Q: What is the most distinctive thing a binder meets on this target?

A: A tryptophan, exposed among small and greasy residues on a helical surface. The target is a tetratricopeptide repeat protein from Megasphaera stantonii, perhaps just one domain of it. Such repeats are stacked helix pairs that often serve as docking surfaces for other proteins.

Q: Here are the two chains, the binder being a nanobody. Both are numbered straight along the sequence, not by an antibody scheme.
Target: MRPQNNLGYLYEMGKGVEKDEARAAALYEQAAFAGDGPAQNNLGQLYRDGRGVAQDLQQAAYWFALSAASGYTEGIKNYIHALEHGEGVRQDTQQAAYWHNMLHELEKP
Starting binder: QVQLQESGGGLVQAGGSLRLSCAASGNIRGIYITGWYRQAPGKEREFVAGIGTERRISYADSVKGRFTISRDNAKNTVYLQMNSLKPEDTAVYYCAVFILFPRRPGEEPDYWGQGTQVTVSS

Co-folded model of the target and the binder:
């Protein structure tokens, strides 16, 4: 996990600093472009909810898809939701089946 | 424009093996998934196996340990090695490509082959 993701979380939650969701988004973006799966998921959530950035479901789905491709399980869950409901991406239950099976494999004991 | 061509289907006795190939024409760039799906008569199409751009692989529970998916990037081809075949594996097998971010004019988010028949006799 990149240091920028950790600092982004502190600003998102206001831990030890004044809460600043726009700064959180900028920090997550730095880590997300570097391929950090958790940061990609966190950035996707900010776009989905319109926190720190204007709401943009297509951007949210984009970052969730990258997080899923990195193997981050929360990103896979969020991308499955987007695919099943057509949120920011064309609804695609056949692709979602691939991710469901991937998640099942990754969550084995 | 991407076109998918399945090959390798046929008739085999239970316990036998087949190798399916899915050859893609055209250039697929970016992040995508190649998957195998199957449809038996009177049943819905179901997921069999898939492989993503970073070679993350997923299998349906019914085929784990018997089927292996692999990719040869130089040939733009994905393979499904099917071992220990059972009569319940009888189906038309389809390959599909799901492009996560279609960015070129005319690029579709998904492509499907026409299918190849696999028949497993008792």
């Amino acid at each position: 996990m990149r240091p920028q993701n950790n600092l982004g979380y502190l600003y998102e939650m206001g831990k030890g600093v004044e809460k600043d969701e726009a700064r959180a988004a900028a920090l997550y973006e730095q880590a997300a472009f570097a391929g950090d799966g958790p940061a990609q998921n966190n950035l996707g959530q900010l776009y989905r909810d319109g926190r720190g950035v204007a709401q943009d479901l297509q951007q949210a789905a984009y970052w969730f898809a990258l997080s899923a491709a990195s193997g981050y399980t929360e990103g896979i869950k969020n991308y499955i939701h987007a695919l099943e409901h057509g949120e920011g991406v064309r609804q695609d239950t056949q692709q979602a089946a691939y991710w469901h099976n991937m998640l099942h494999e990754l969550e084995k004991p | 424009q991407v076109q998918l061509q399945e090959s390798g289907g046929g008739l085999v006795q239970a316990g036998g093996s087949l190798r399916l190939s899915c050859a893609a024409s055209g250039n697929i760039r970016g992040i995508y998934i190649t998957g195998w799906y199957r449809q038996a008569p009177g049943k819905e199409r179901e997921f069999v196996a898939g492989i993503g751009t970073e070679r993350r692989i997923s299998y349906a529970d019914s085929v784990k340990g018997r089927f292996t998916i692999s990719r040869d990037n130089a040939k733009n081809t994905v393979y499904l090695q099917m071992n220990s075949l059972k009569p319940e594996d009888t189906a038309v097998y389809y390959c599909a490509v799901f492009i996560l971010f279609p960015r070129r004019p005319g690029e579709e988010p998904d492509y499907w082959g026409q299918g190849t028949q696999v028949t497993v006799s008792s």

A: The tryptophan is target Trp99. Around it lie Tyr98, Ala69, Leu66 and Met102, with charged Arg90 and Glu105 further out. In the starting model, binder Ile33 in CDR1 packs against Trp99, CDR2 runs along Tyr98 and Met102, and CDR3 covers Ala65, Tyr79 and Gln95. The structures here, and every verdict on binding, come from calculation; none was measured at the bench.

Q: Start in CDR2, with the starting binder as the working design. Gly50 has no side chain and only grazes target Tyr98. If G50L went into the binder, would the complex be more or less stable?

A: Much less stable, by prediction, so Gly50 stays. The model finds no placement for the variant that it can trust, so there are no new contacts to read. Probably a leucine side chain is too bulky for a spot where glycine sits close to Tyr98.

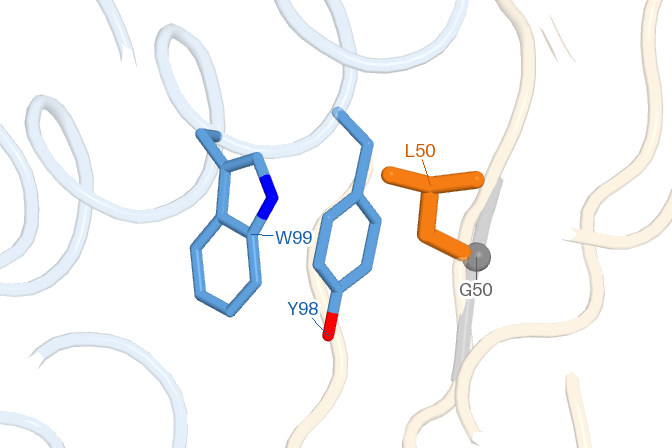
Close-up of G50L laid onto the earlier pose, with target Tyr98 and Trp99; the old side chain is gray, the new one orange and the target blue. In every panel, a dashed line is a polar contact in that particular model; the text counts only contacts that most of the models share.

Q: Next, two mutations together, E54Y + R56F. Glu54 lightly touches target Ala69 and Ser70. Arg56 does more: its side chain hydrogen-bonds to the backbone of both, it packs on Ser70, Gly71 and Met102, and its own backbone bonds to Tyr98. What happens to binding in this variant?

A: It likely goes down, and by a lot; the working design is unchanged. Again no reliable pose emerges. Two large aromatic rings may be too much bulk for this stretch, but the round can't say which mutation does the harm.

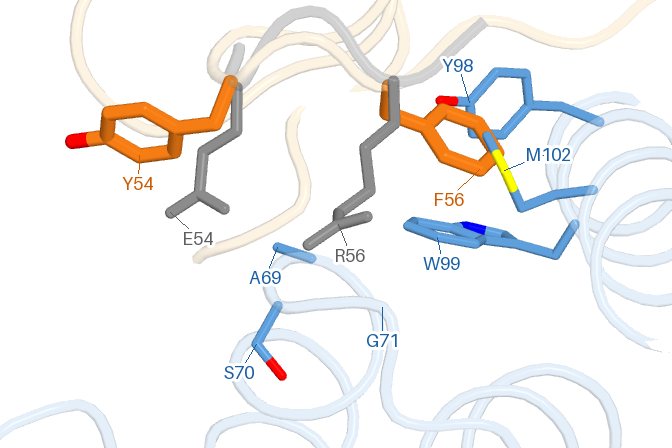
Close-up of E54Y + R56F laid onto the earlier pose, with target Ala69, Ser70, Gly71, Tyr98, Trp99 and Met102.

Q: Ser58, also in CDR2, hydrogen-bonds through its side chain to the backbone of target Tyr98 and Met102, and packs on those two and Asn101. Is binding better after S58Y, or not?

A: Not. It's predicted to be far worse, and Ser58 is kept. The variant's position can't be modelled with confidence. Serine is small and already in close contact, so a tyrosine ring probably crowds the site.

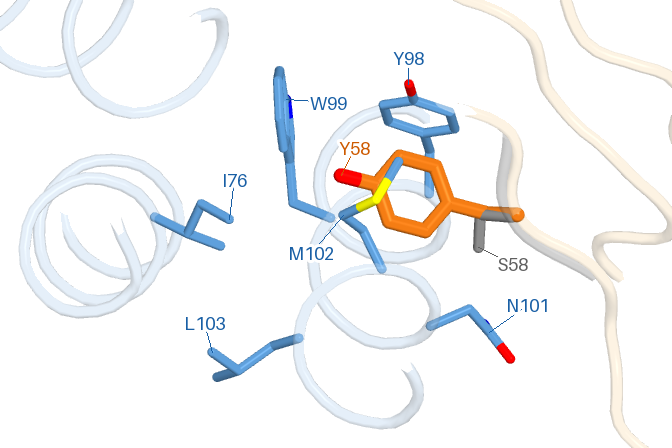
Close-up of S58Y laid onto the earlier pose, with target Ile76, Tyr98, Trp99, Asn101, Met102 and Leu103.

Q: Back to Arg56, with its bonds to the Ala69 and Ser70 backbone, now paired with a CDR3 arginine that has no steady contact with the target. How would binding shift if the binder took on R56L + R103L?

A: It would probably strengthen, and both mutations enter the working design. Leu56 gives up the arginine side chain's hydrogen bonds but packs on target Ala69, Gly71 and Met102, and keeps its backbone bond to Tyr98. Leu103 still has no steady contact. Elsewhere, Phe101 gains Leu66, while Ser58 loses its packing on Tyr98 and its bond to Met102. A greasy side chain plausibly suits Ala69 and Met102 better than a charged one, though the two mutations were only tried together.

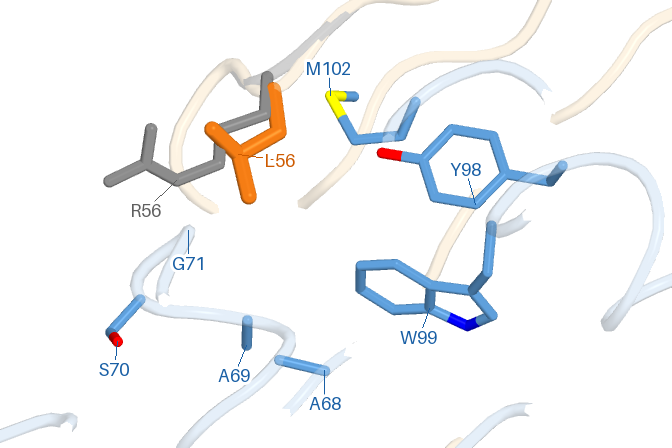
Close-up of R56L, from the R56L + R103L variant, with target Ala68, Ala69, Ser70, Gly71, Tyr98, Trp99 and Met102.

Q: In CDR1, Ile31 now makes only light contact with target Leu66 and Ala69. In the computational model, does I31F tighten or loosen the complex?

A: It loosens the complex, so Ile31 remains. That may surprise, because Phe31 packs on both Ala69 and Trp99. But Leu56 loses its packing on Gly71, so the larger ring may gain its contacts at a neighbor's expense.

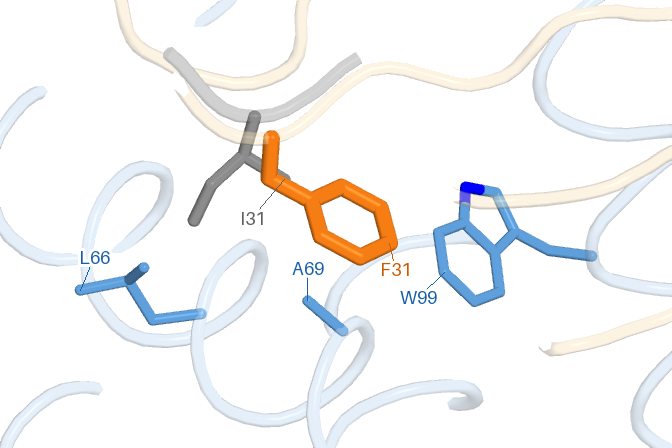
Close-up of I31F, with target Leu66, Ala69 and Trp99.

Q: Return to Gly50, still just brushing target Tyr98. If G50F went in, would the complex be more or less stable?

A: Much less stable, according to the prediction, and the working design keeps its glycine. No dependable pose comes out. Phenylalanine is flat where leucine is branched, yet it fares badly too, which suggests that bulk itself is the problem.

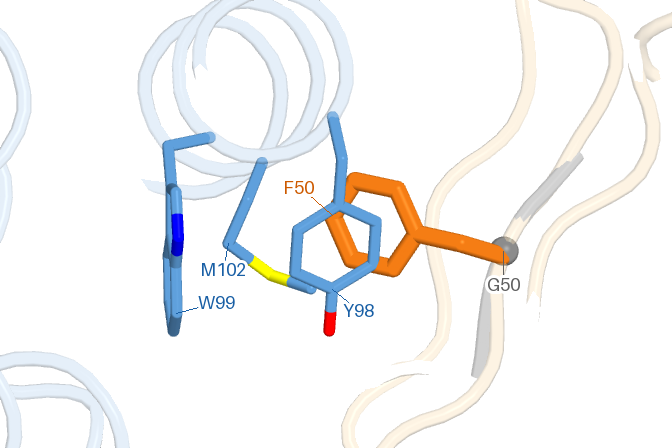
Close-up of G50F laid onto the earlier pose, with target Tyr98, Trp99 and Met102.

Q: Now a pair at the end of CDR2, I57S + Y59L. Ile57 lightly touches target Met102, and Tyr59 lightly touches Asn101. What happens to binding?

A: It likely drops sharply, and neither mutation is carried forward. Ser57 still only grazes Met102, and Leu59 gains a backbone hydrogen bond to Asn101. Meanwhile the neighboring Leu56 loses its packing on Ala69 and Gly71, which may account for much of the damage. Which mutation causes that is unresolved.

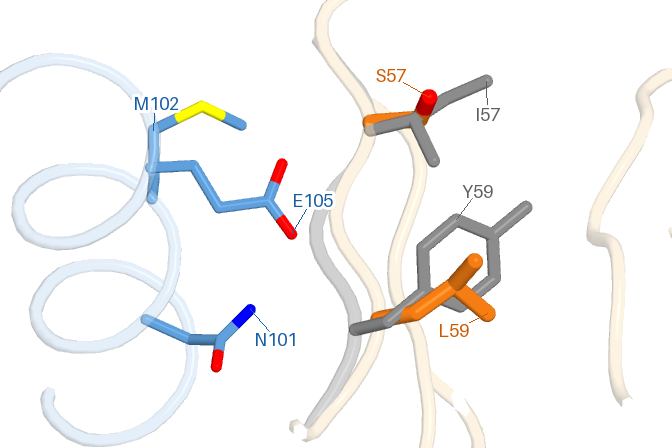
Close-up of I57S + Y59L, with target Asn101, Met102 and Glu105.

Q: Over to CDR3. Leu100 has light contacts with target Ala65, Tyr79, Gln95 and Trp99. Is binding better after L100Y, or not?

A: Not. The prediction is far worse, and Leu100 stays. The model can't place this variant reliably. Tyrosine is bigger and carries a polar hydroxyl, and either could be unwelcome among these mostly nonpolar neighbors.

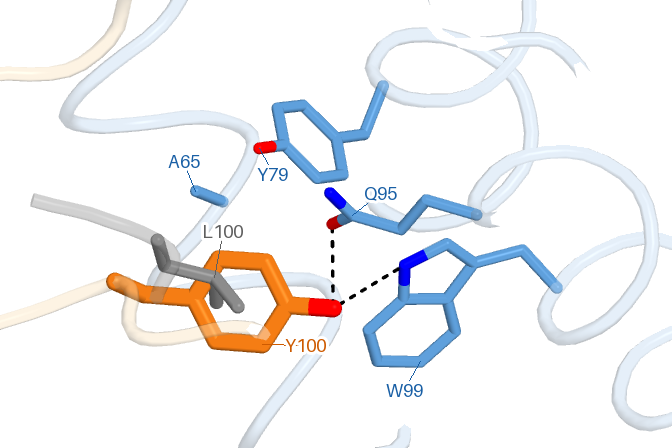
Close-up of L100Y, with target Ala65, Tyr79, Gln95 and Trp99.

Q: Then take the same leucine in the other direction, to something smaller. How would binding shift with L100V?

A: It would likely weaken, though this time the loss is moderate; leucine is retained. Val100 packs on Ala65, and Ile31 picks up packing on Ala69, so the contacts alone don't explain the result. Perhaps the shorter side chain simply fills less of the space.

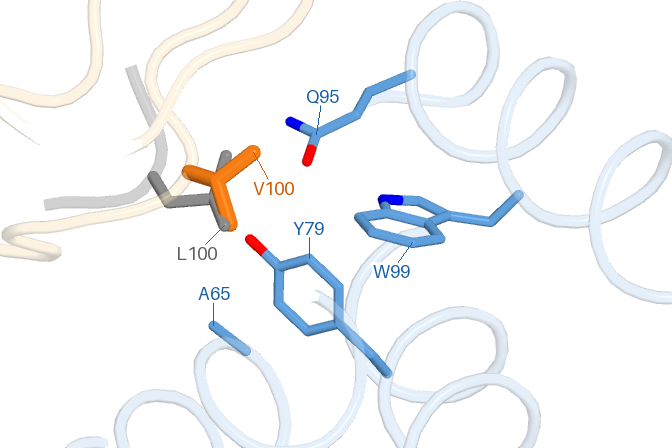
Close-up of L100V, with target Ala65, Tyr79, Gln95 and Trp99.

Q: CDR2 has another glycine, Gly52, which barely reaches target Tyr98. Does G52L tighten or loosen the modelled complex?

A: It tightens the complex, and Leu52 joins the working design. The new side chain packs on Ala69 and Trp99, where glycine had nothing to offer. Covering more of that nonpolar surface is the likely gain, and here a single mutation earns the credit.

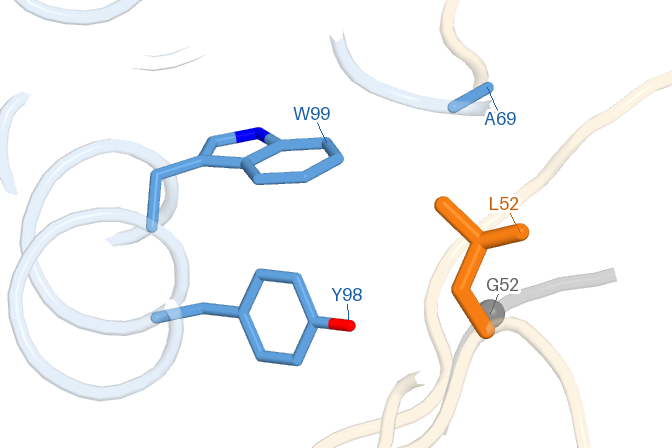
Close-up of G52L, with target Ala69, Tyr98 and Trp99.

Q: Phe101 in CDR3 packs on target Tyr62 and Leu66. If F101G removed that ring, would the complex be more or less stable?

A: About equally stable, by prediction, so the working design keeps Phe101. Gly101 makes a backbone hydrogen bond to Tyr79, Leu100 now packs on Trp99, and Pro102 reaches Gln58. Against that, the ring's packing is gone and Phe47 loses Ala97. The gains and losses may roughly cancel.

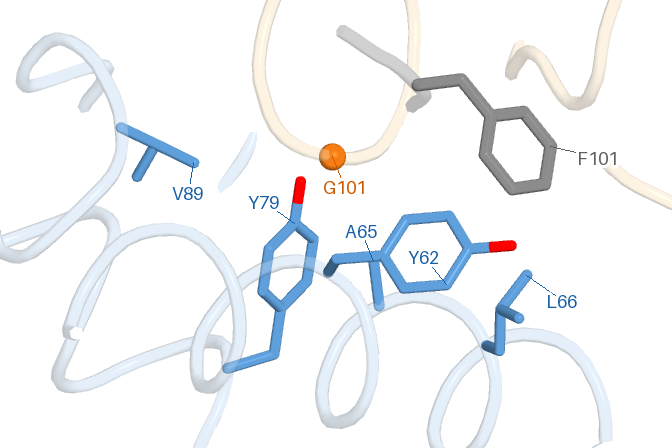
Close-up of F101G, with target Tyr62, Ala65, Leu66, Tyr79 and Val89.

Q: Leu56 packs on target Ala69, Gly71 and Met102, with a backbone bond to Tyr98. L56V trims it slightly and keeps it greasy. What happens to binding?

A: It likely goes down, and steeply; Leu56 stays. Val56 keeps the backbone bond and Met102 but no longer packs on Ala69 or Gly71. Nearby, Leu52 loses Trp99 and Phe47 loses Ala97. New hydrogen bonds, from Ser58 and Tyr59 to Asn101 and from Asp61 to His104, don't make up for it. The shorter side chain probably can't span the same patch.

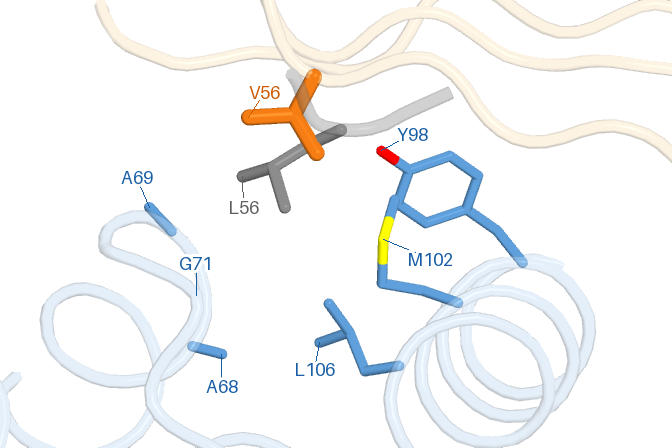
Close-up of L56V, with target Ala68, Ala69, Gly71, Tyr98, Met102 and Leu106.

Q: And with a charge in place of that leucine: is binding better after L56D, or not?

A: Not. It's predicted to be far worse, and the leucine is kept. There is no trustworthy pose to inspect. Aspartate is short and negatively charged, a poor match for a place where leucine packs on Ala69 and Met102.

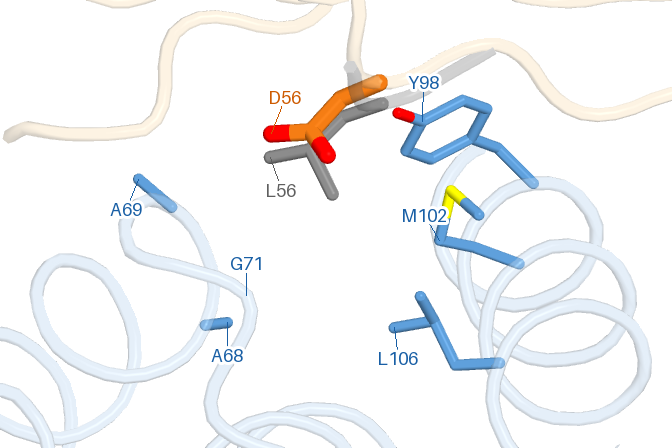
Close-up of L56D laid onto the earlier pose, with target Ala68, Ala69, Gly71, Tyr98, Met102 and Leu106.

Q: Ser58 now has one side-chain hydrogen bond to the backbone of target Tyr98, and packs on Asn101 and Met102. How would binding shift with S58A?

A: It would probably strengthen, so Ala58 enters the working design. The hydrogen bond is lost, but Ala58 packs on Tyr98 as well as Asn101 and Met102. A small nonpolar side chain seems to suit this close contact better than a small polar one.

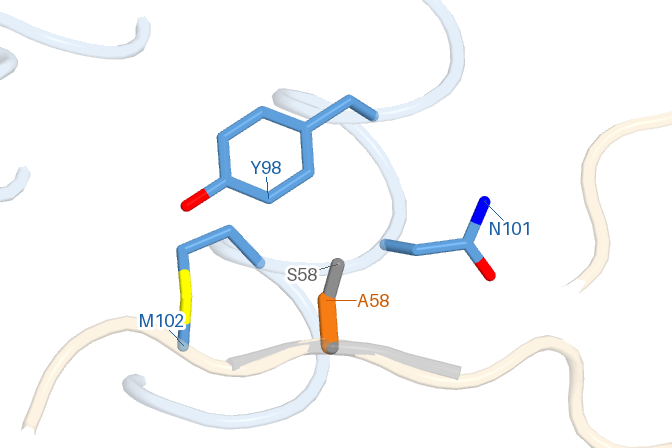
Close-up of S58A, with target Tyr98, Asn101 and Met102.

Q: Ile33 in CDR1 packs on target Gln95, Tyr98 and Trp99. Does I33W tighten or loosen the complex?

A: It loosens the modelled complex badly, and Ile33 stays. The variant has no settled pose. Isoleucine already touches three residues here, so the much larger tryptophan probably doesn't fit.

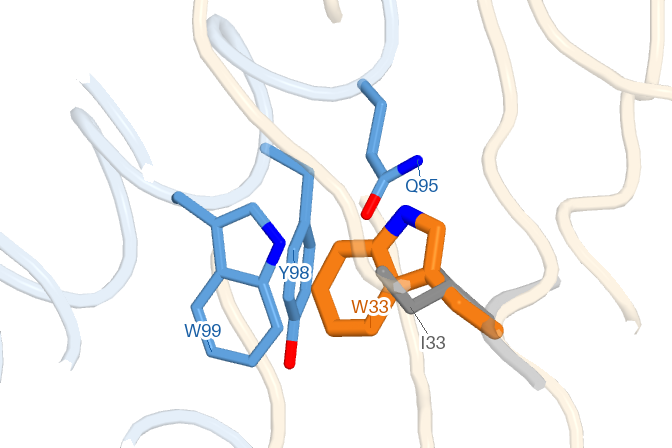
Close-up of I33W laid onto the earlier pose, with target Gln95, Tyr98 and Trp99.

Q: Gly50 once more, beside target Tyr98, this time with the largest side chain of all. If G50W went in, would the complex be more or less stable?

A: Much less stable, the prediction says, and glycine is kept. No pose can be relied on here either. Leucine, phenylalanine and tryptophan all fail at this position, in keeping with a lack of room.

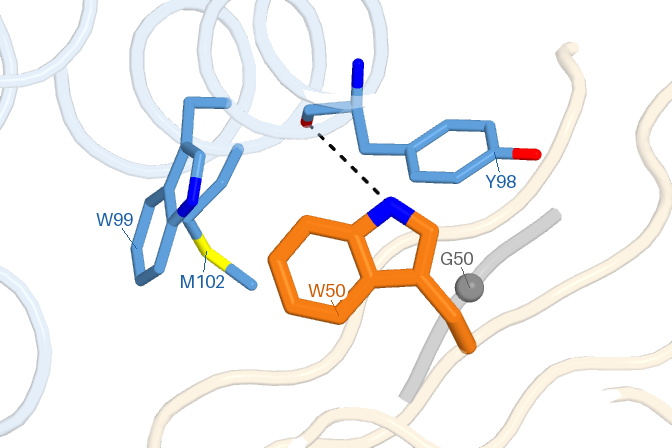
Close-up of G50W, with target Tyr98, Trp99 and Met102.

Q: Where does that leave the binder?

A: The best design carries R56L, R103L, G52L and S58A, and is predicted to bind far better than the starting one. Whether it binds in reality is unknown.
Final binder: QVQLQESGGGLVQAGGSLRLSCAASGNIRGIYITGWYRQAPGKEREFVAGILTERLIAYADSVKGRFTISRDNAKNTVYLQMNSLKPEDTAVYYCAVFILFPLRPGEEPDYWGQGTQVTVSS

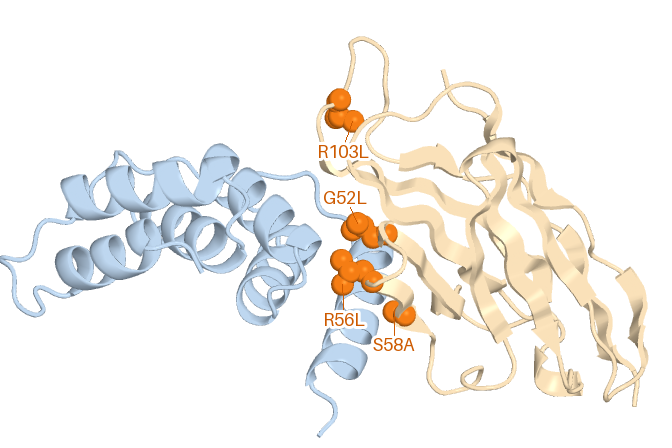
The whole final complex, target pale blue and binder pale orange, with the side chains that differ from the start shown as orange spheres.

Q: So what does this target want from a binder?

A: The predictions favor a greasy, closely fitted CDR2. Position 52 gains from a leucine that covers Ala69 and Trp99. Position 56 favors leucine over valine or aspartate; leucine also arrived there in a winning pair, so its edge over arginine isn't isolated. Position 58 wants something small, with alanine ahead of serine and tyrosine far behind. Position 50 should stay glycine, since every larger side chain tried there fails.

Around CDR2, keep Ile33 against Trp99 and avoid tryptophan in its place. Leucine at 100 beats both valine and tyrosine, and phenylalanine at 31 costs binding despite its extra contacts. Position 101 is more forgiving: phenylalanine and glycine come out about even.

Other contacts were never tested by mutation, but the model suggests keeping them: Phe98 on Gln95, Phe47 on Tyr98, and two salt bridges at the edges, Lys64 with Glu105 and Asp110 with Arg90. Above all, the predictions favor nonpolar side chains matched in size to the space around Trp99, and warn against adding bulk where the binder already sits close.